# A nanobody against a DUF4160 domain

The target was a DUF4160 domain-containing protein from the Bacteroidota/Chlorobiota group, possibly a single domain of it. Its site combined strands bearing aromatic and charged side chains with neighbouring loops.

Target: MPTVFEILGYRFFFYSNESNEPIHVHVEKGDAEAKIWMNPILEQYAYGFKSRERKEIIKLAKENSDKIIKSWNEHFKK

Starting nanobody: EVQLVESGGGLVQPGGSLRLSCAASGVTYSNNLMGWFRQAPGKGREFVATHSIRDGVRRTNYADSVKGRFTISRDNAGNSVYLQMNSLRAEDTAVYYCLFRAFAATRDSFSYLYWGQGTQVTVSS

The structures and binding outcomes here all came from a model, and none was measured. Numbering runs sequentially along each chain, not by an antibody scheme. Each candidate was compared with the parent, the best design up to that point.

## CDR3 and the target's Tyr47

The first candidate carried Leu99Met in CDR3, where the leucine only grazed the target's Tyr47. Computed binding went up, and Met99 was carried forward. Methionine packed against Tyr47, probably because its flexible, unbranched chain reached the ring more easily. The binder's Phe103 also settled against the target's Asp31, while its Arg101 lost some hydrogen bonds and neared the target's Arg11.

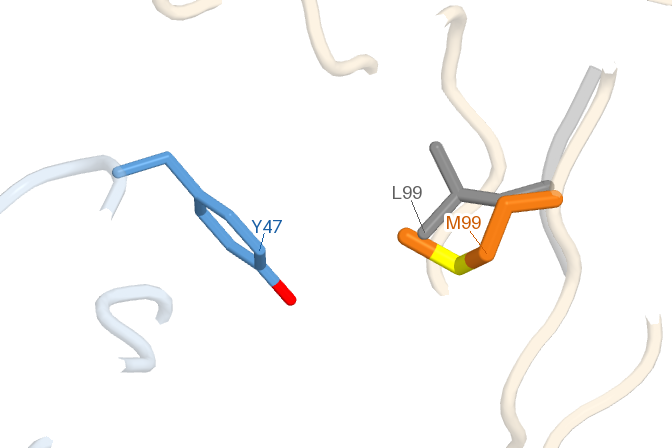
Leu99Met beside the target's Tyr47, with the old side chain gray, the new one orange and target residues blue. Each close-up shows one of several predicted models, with close polar atoms joined by dashes; the text goes by what most predictions agree on, which may be fewer bonds.

Thr50Asn in CDR2 was paired with Phe110Gly in CDR3. The threonine lay against the target's Tyr47, and the phenylalanine brushed its Met1, Pro2 and Ser16. The pair came out far behind in the prediction. Asn50 still met Tyr47, but the binder's Met99 and Phe103 lost their packing. Glycine may have loosened CDR3, although neither mutation was tested alone.

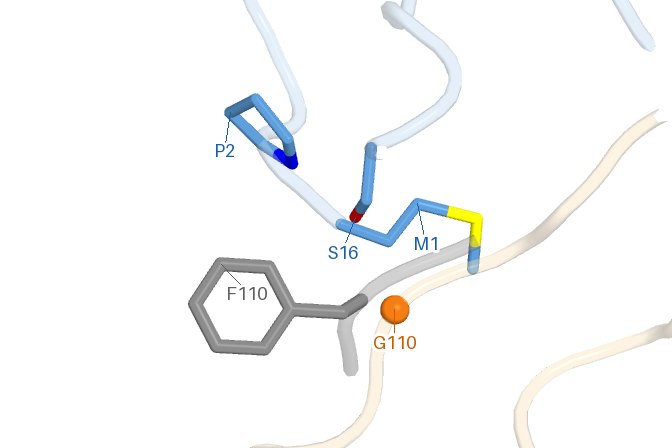
Phe110Gly with the target's Met1, Pro2 and Ser16.

## The target's glutamates

Arg107Asn replaced a CDR3 arginine that formed a salt bridge with the target's Glu6 and held its Thr3 through packing and a backbone hydrogen bond. It was computed to be unfavorable. Asparagine kept the backbone bond and hydrogen-bonded to Glu6, suggesting that a neutral partner could not replace the charge.

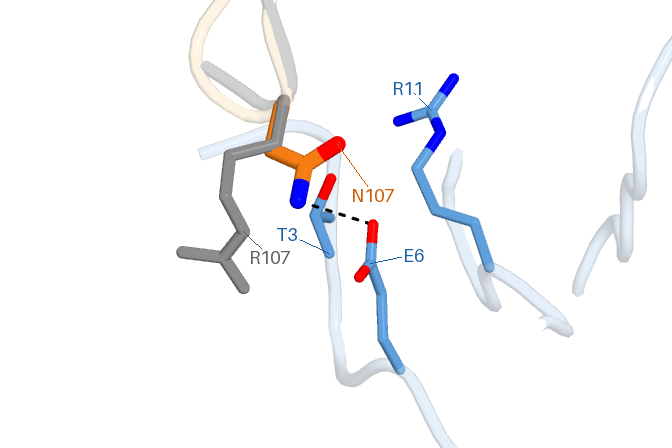
Arg107Asn with the target's Thr3, Glu6 and Arg11.

Leu33Lys in CDR1 came with Arg101Trp in CDR3. The leucine rested on the target's Tyr47; the arginine made salt bridges to its Glu28 and Glu33, and packed and hydrogen-bonded with its Tyr15. Computed binding went down sharply. Trp101 stayed on Tyr15 and hydrogen-bonded to Glu33, while the binder's Lys33 and Arg54 took over the salt bridges to Glu33 and Glu28. Charges supplied from elsewhere apparently did not make up for the original arrangement.

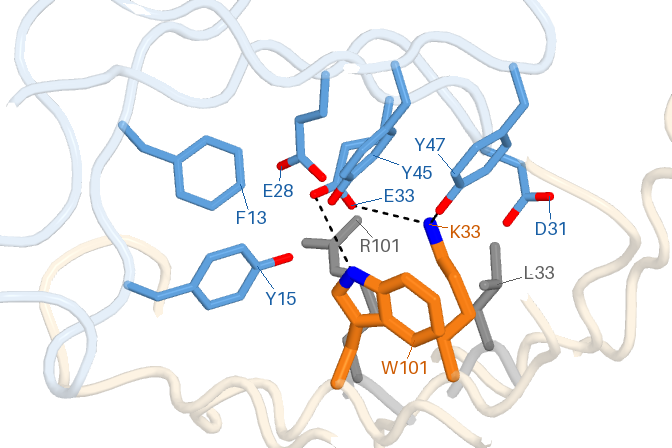
Arg101Trp and Leu33Lys with the target's Tyr15, Glu28, Glu33, Tyr47 and neighbours.

Leu33Gly and Arg107His altered the binder's contacts with the target's Tyr47 and Glu6, respectively. This candidate came out behind in the prediction. Gly33 had no lasting contact, and His107 hydrogen-bonded to Glu6 without a salt bridge. Either loss could have mattered.

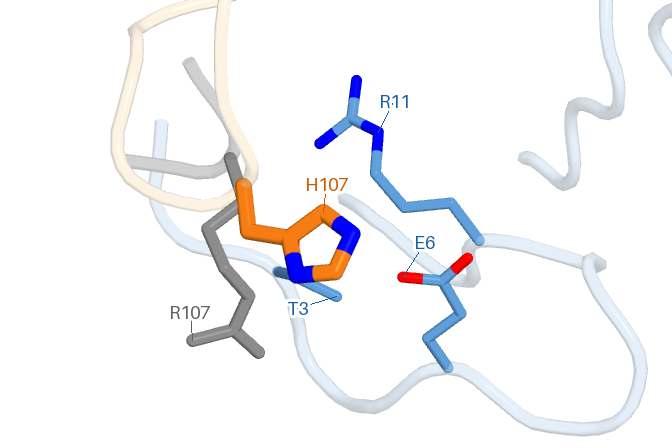
Arg107His with the target's Thr3, Glu6 and Arg11.

Arg101His changed only the arginine spanning the target's Tyr15, Glu28 and Glu33. It was computed to be strongly unfavorable. Histidine retained Tyr15 and hydrogen-bonded to Glu33, but the salt bridges disappeared, as did the packing of the binder's Met99. Shorter and usually neutral, it probably could not satisfy this acidic patch.

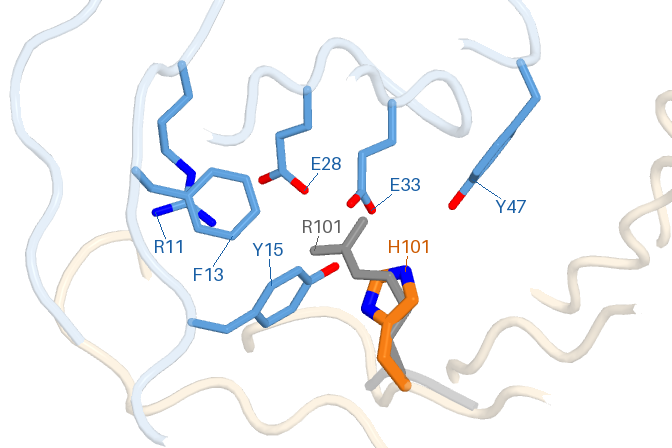
Arg101His with the target's Tyr15, Glu28, Glu33 and neighbours.

## The flanks of the site

Leu113Glu and Tyr114Thr changed the end of CDR3. The leucine packed on the target's Tyr15 and made a backbone hydrogen bond to its Asn17, which the tyrosine only skimmed. The candidate fell far behind in the prediction. Its placement on the target was too uncertain to read contacts, though a charge would plausibly suit Tyr15's ring less than leucine did.

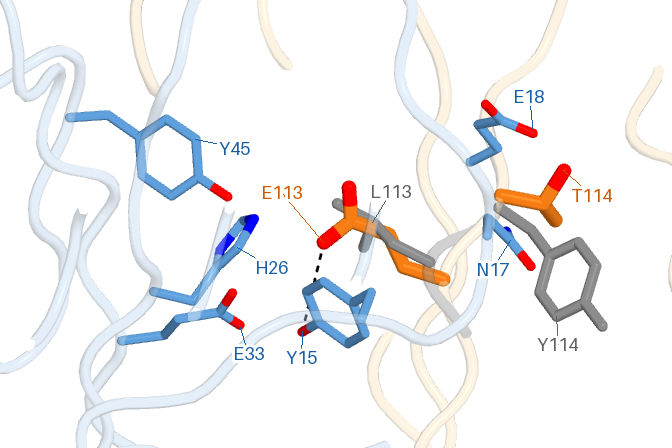
Leu113Glu and Tyr114Thr with the target's Tyr15, Asn17 and neighbours.

Arg107Ile put a hydrophobic residue where the arginine met the target's Thr3 and Glu6. Computed binding went down. Isoleucine packed against both and kept the backbone bond. Like asparagine and histidine, it lacked the salt bridge, pointing again to charge.

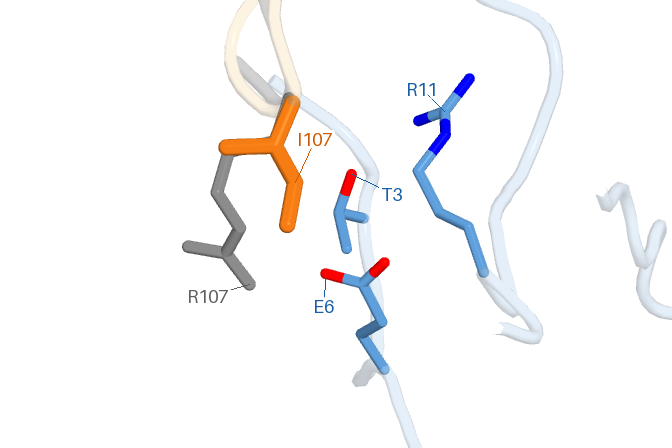
Arg107Ile with the target's Thr3, Glu6 and Arg11.

Leu33Ala shortened the CDR1 side chain lying on the target's Tyr47. The mutation was computed to be unfavorable. Alanine made no steady contact, and the binder's Met99 also left Tyr47, so leucine may have supported a shared hydrophobic cluster.

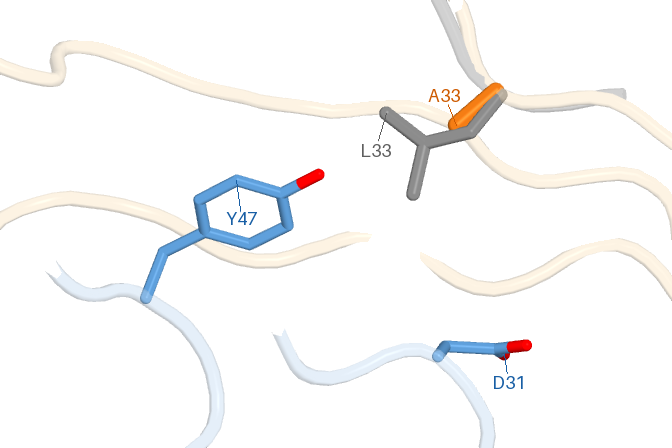
Leu33Ala with the target's Asp31 and Tyr47.

## CDR2 and the target's Asp31

Thr50Met and Ser52Asn replaced residues that packed on the target's Tyr47 and hydrogen-bonded to its Asp31, respectively. Together they came out behind in the prediction. The new residues kept those contacts, but the binder's Met99 and Phe103 lost their packing, and its Arg54 released the backbone of the target's Gly30. The added bulk may have displaced these neighbours.

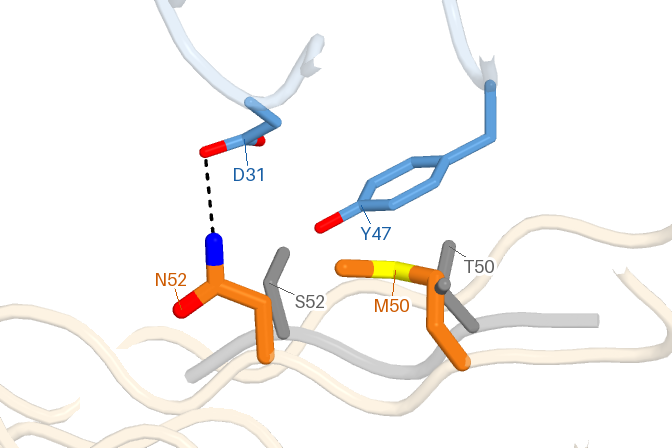
Thr50Met and Ser52Asn with the target's Asp31 and Tyr47.

Ser52Asn was next combined with Arg101Tyr, changing the binder's partners for the target's Asp31 and its Glu28–Glu33 patch. Computed binding went down steeply. No reliable pose emerged, so the lost positive charge was only a plausible explanation.

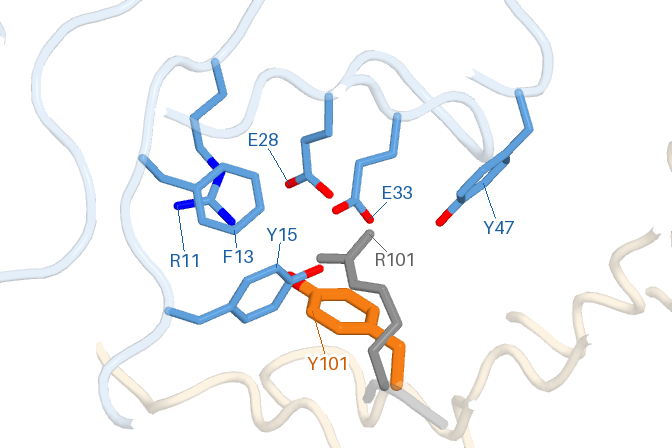
Arg101Tyr, laid onto the parent's pose, with the target's Tyr15, Glu28, Glu33 and neighbours.

Ser52Tyr alone replaced the serine hydrogen-bonded to the target's Asp31. It was computed to be highly unfavorable. Tyrosine packed against Asp31, while the binder's Arg54 lost its salt bridge there and its bond to the target's Gly30. The ring was probably too large for this spot.

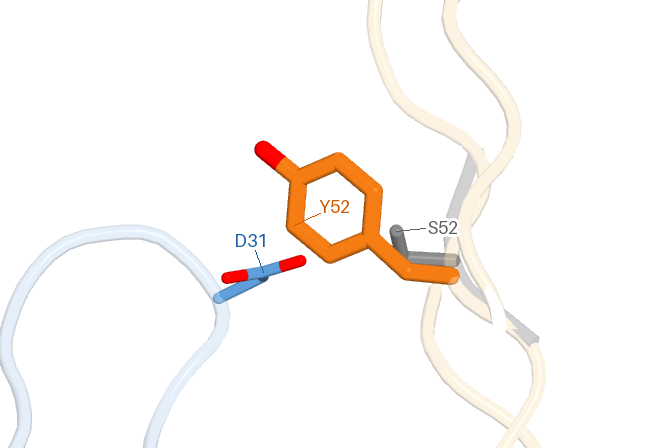
Ser52Tyr with the target's Asp31.

## CDR3 around the target's Tyr15

Ser111Lys changed a CDR3 residue that packed on the target's Phe13 and Tyr15 and paired backbone to backbone with its Ser16. It came out far behind in the prediction. Lysine kept these contacts and added a salt bridge to the target's Glu28, but sat near its positive Arg11, and the binder's Arg107 left the target's Thr3. Repulsion may have outweighed the new ion pair.

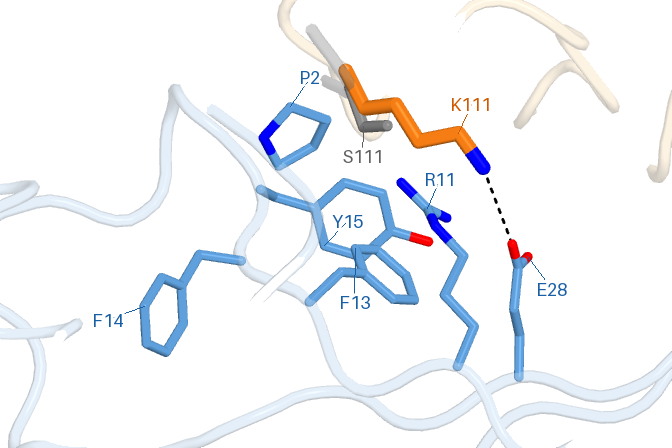
Ser111Lys with the target's Arg11, Phe13, Tyr15, Glu28 and neighbours.

Arg101Ser and Ser111Ala altered the binder's contacts with the target's Glu28, Glu33, Phe13 and Tyr15. Computed binding went down by a wide margin. Ser101 kept only a hydrogen bond to Tyr15, and Ala111 lost Phe13. The missing salt bridges were the likelier cause, given the result of Arg101His.

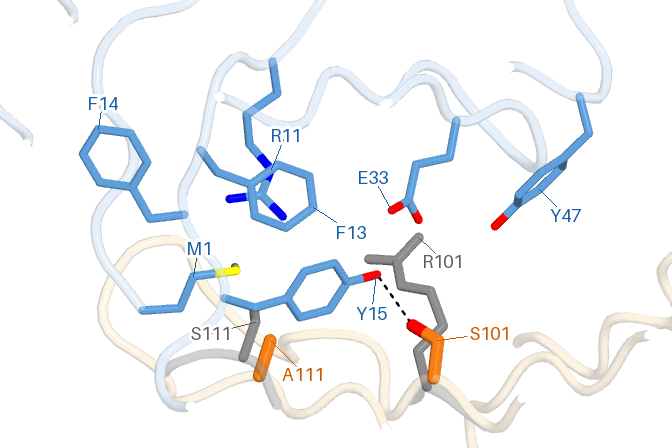
Ser111Ala and Arg101Ser with the target's Phe13, Tyr15, Glu33 and neighbours.

Met99Thr and Phe103Arg replaced CDR3 residues resting on the target's Tyr47 and Asp31. The pair was computed to be very unfavorable. Thr99 made no stable contact, and Arg103 hydrogen-bonded to the backbone of the target's Gly30 without forming a salt bridge to Asp31. Lost packing at either position may have contributed.

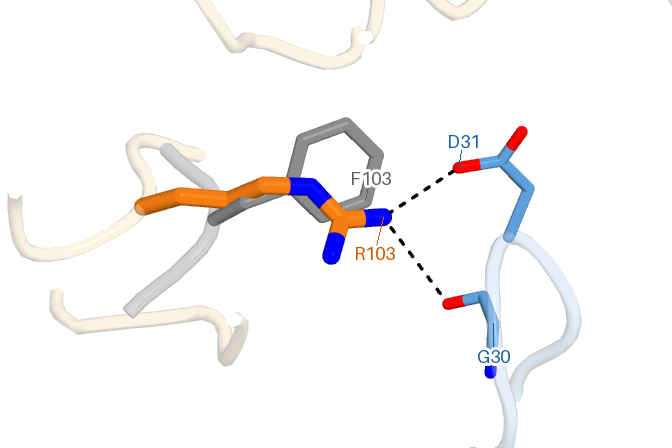
Phe103Arg with the target's Gly30 and Asp31.

Leu113Asn changed only the leucine that lay on the target's Tyr15 and bonded through its backbone to Asn17. Computed binding went down greatly. The model again found no trustworthy placement. Together with the glutamate variant, this suggested that the position needed a hydrophobic side chain.

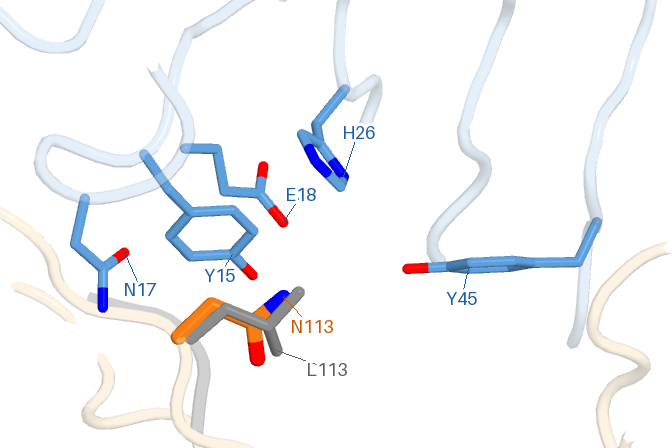
Leu113Asn with the target's Tyr15, Asn17 and neighbours.

## Where CDR2 and CDR3 meet the target's loops

Arg54Gly and Arg101Asn replaced the CDR2 arginine holding the target's Gly30 and Asp31 and the CDR3 arginine bridging its Glu28 and Glu33. The candidate came out far behind in the prediction. Its pose was unresolved, though removing positive charges facing an acidic surface was a likely cause.

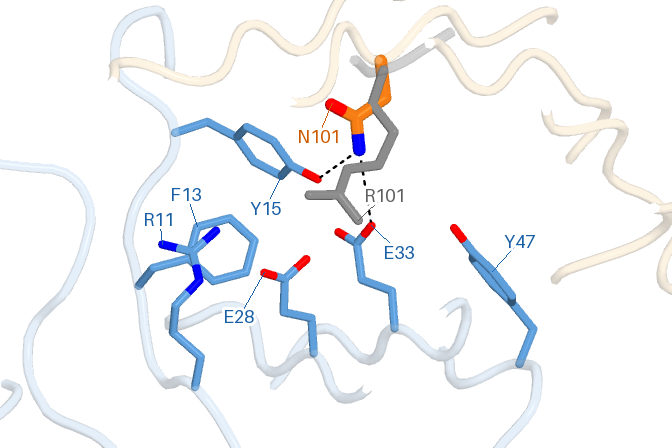
Arg101Asn with the target's Tyr15, Glu28, Glu33 and neighbours.

Leu33Ala was joined by Ser111Gly, trimming side chains that met the target's Tyr47, Phe13 and Tyr15. This was computed to be strongly unfavorable. Ala33 again lost contact, and Gly111 no longer paired with the backbone of the target's Ser16. The drop exceeded that of Leu33Ala alone, perhaps because glycine made this stretch too flexible.

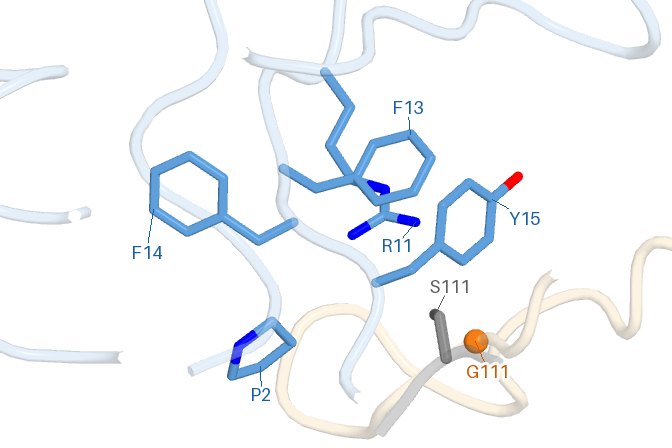
Ser111Gly with the target's Phe13, Tyr15 and neighbours.

Ser52Ala and Ser111Phe replaced the serine hydrogen-bonded to the target's Asp31 and the serine contacting its Phe13, Tyr15 and Ser16. Computed binding went up, and both mutations were kept. Ala52 packed against Asp31, while Phe111 preserved the backbone bond to Ser16 but showed no steady ring packing. These contacts did not explain the gain, and neither mutation could be credited alone.

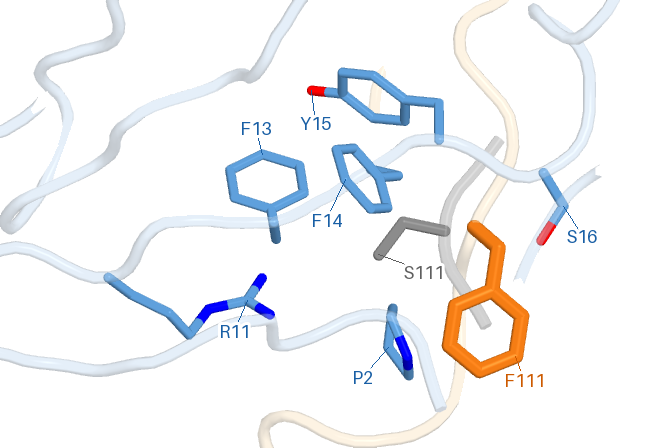
Ser111Phe with the target's Phe13, Tyr15, Ser16 and neighbours.

## The interface as a whole

The best design carried Ser52Ala, Leu99Met and Ser111Phe. It came out far ahead of the starting nanobody in the prediction, with a confidently modelled interface.

Final nanobody: EVQLVESGGGLVQPGGSLRLSCAASGVTYSNNLMGWFRQAPGKGREFVATHAIRDGVRRTNYADSVKGRFTISRDNAGNSVYLQMNSLRAEDTAVYYCMFRAFAATRDSFFYLYWGQGTQVTVSS

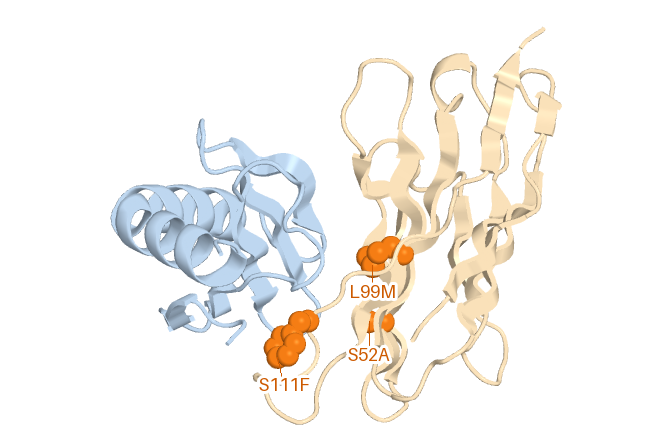
The final complex, with the target pale blue, the binder pale orange and side chains differing from the start as orange spheres.

The predictions favored positive charges facing the target's acids: the binder's Arg101 at Glu28 and Glu33, and its Arg107 at Glu6. Its Arg54 and Arg59 also paired with the target's Asp31, though neither was mutated alone. Hydrophobic side chains were favored against the target's tyrosines, with the binder's Leu113 on Tyr15 and its Leu33 and Met99 on Tyr47, alongside framework Phe37 and Phe47. Binder position 52 appeared to suit a small residue, and position 111 an uncharged one that kept the backbone bond to the target's Ser16.

The predictions disfavored neutral replacements for the binder's Arg101 or Arg107, polar residues at 113, a shortened side chain at 33, a bulky ring at 52, and lysine or glycine at 111.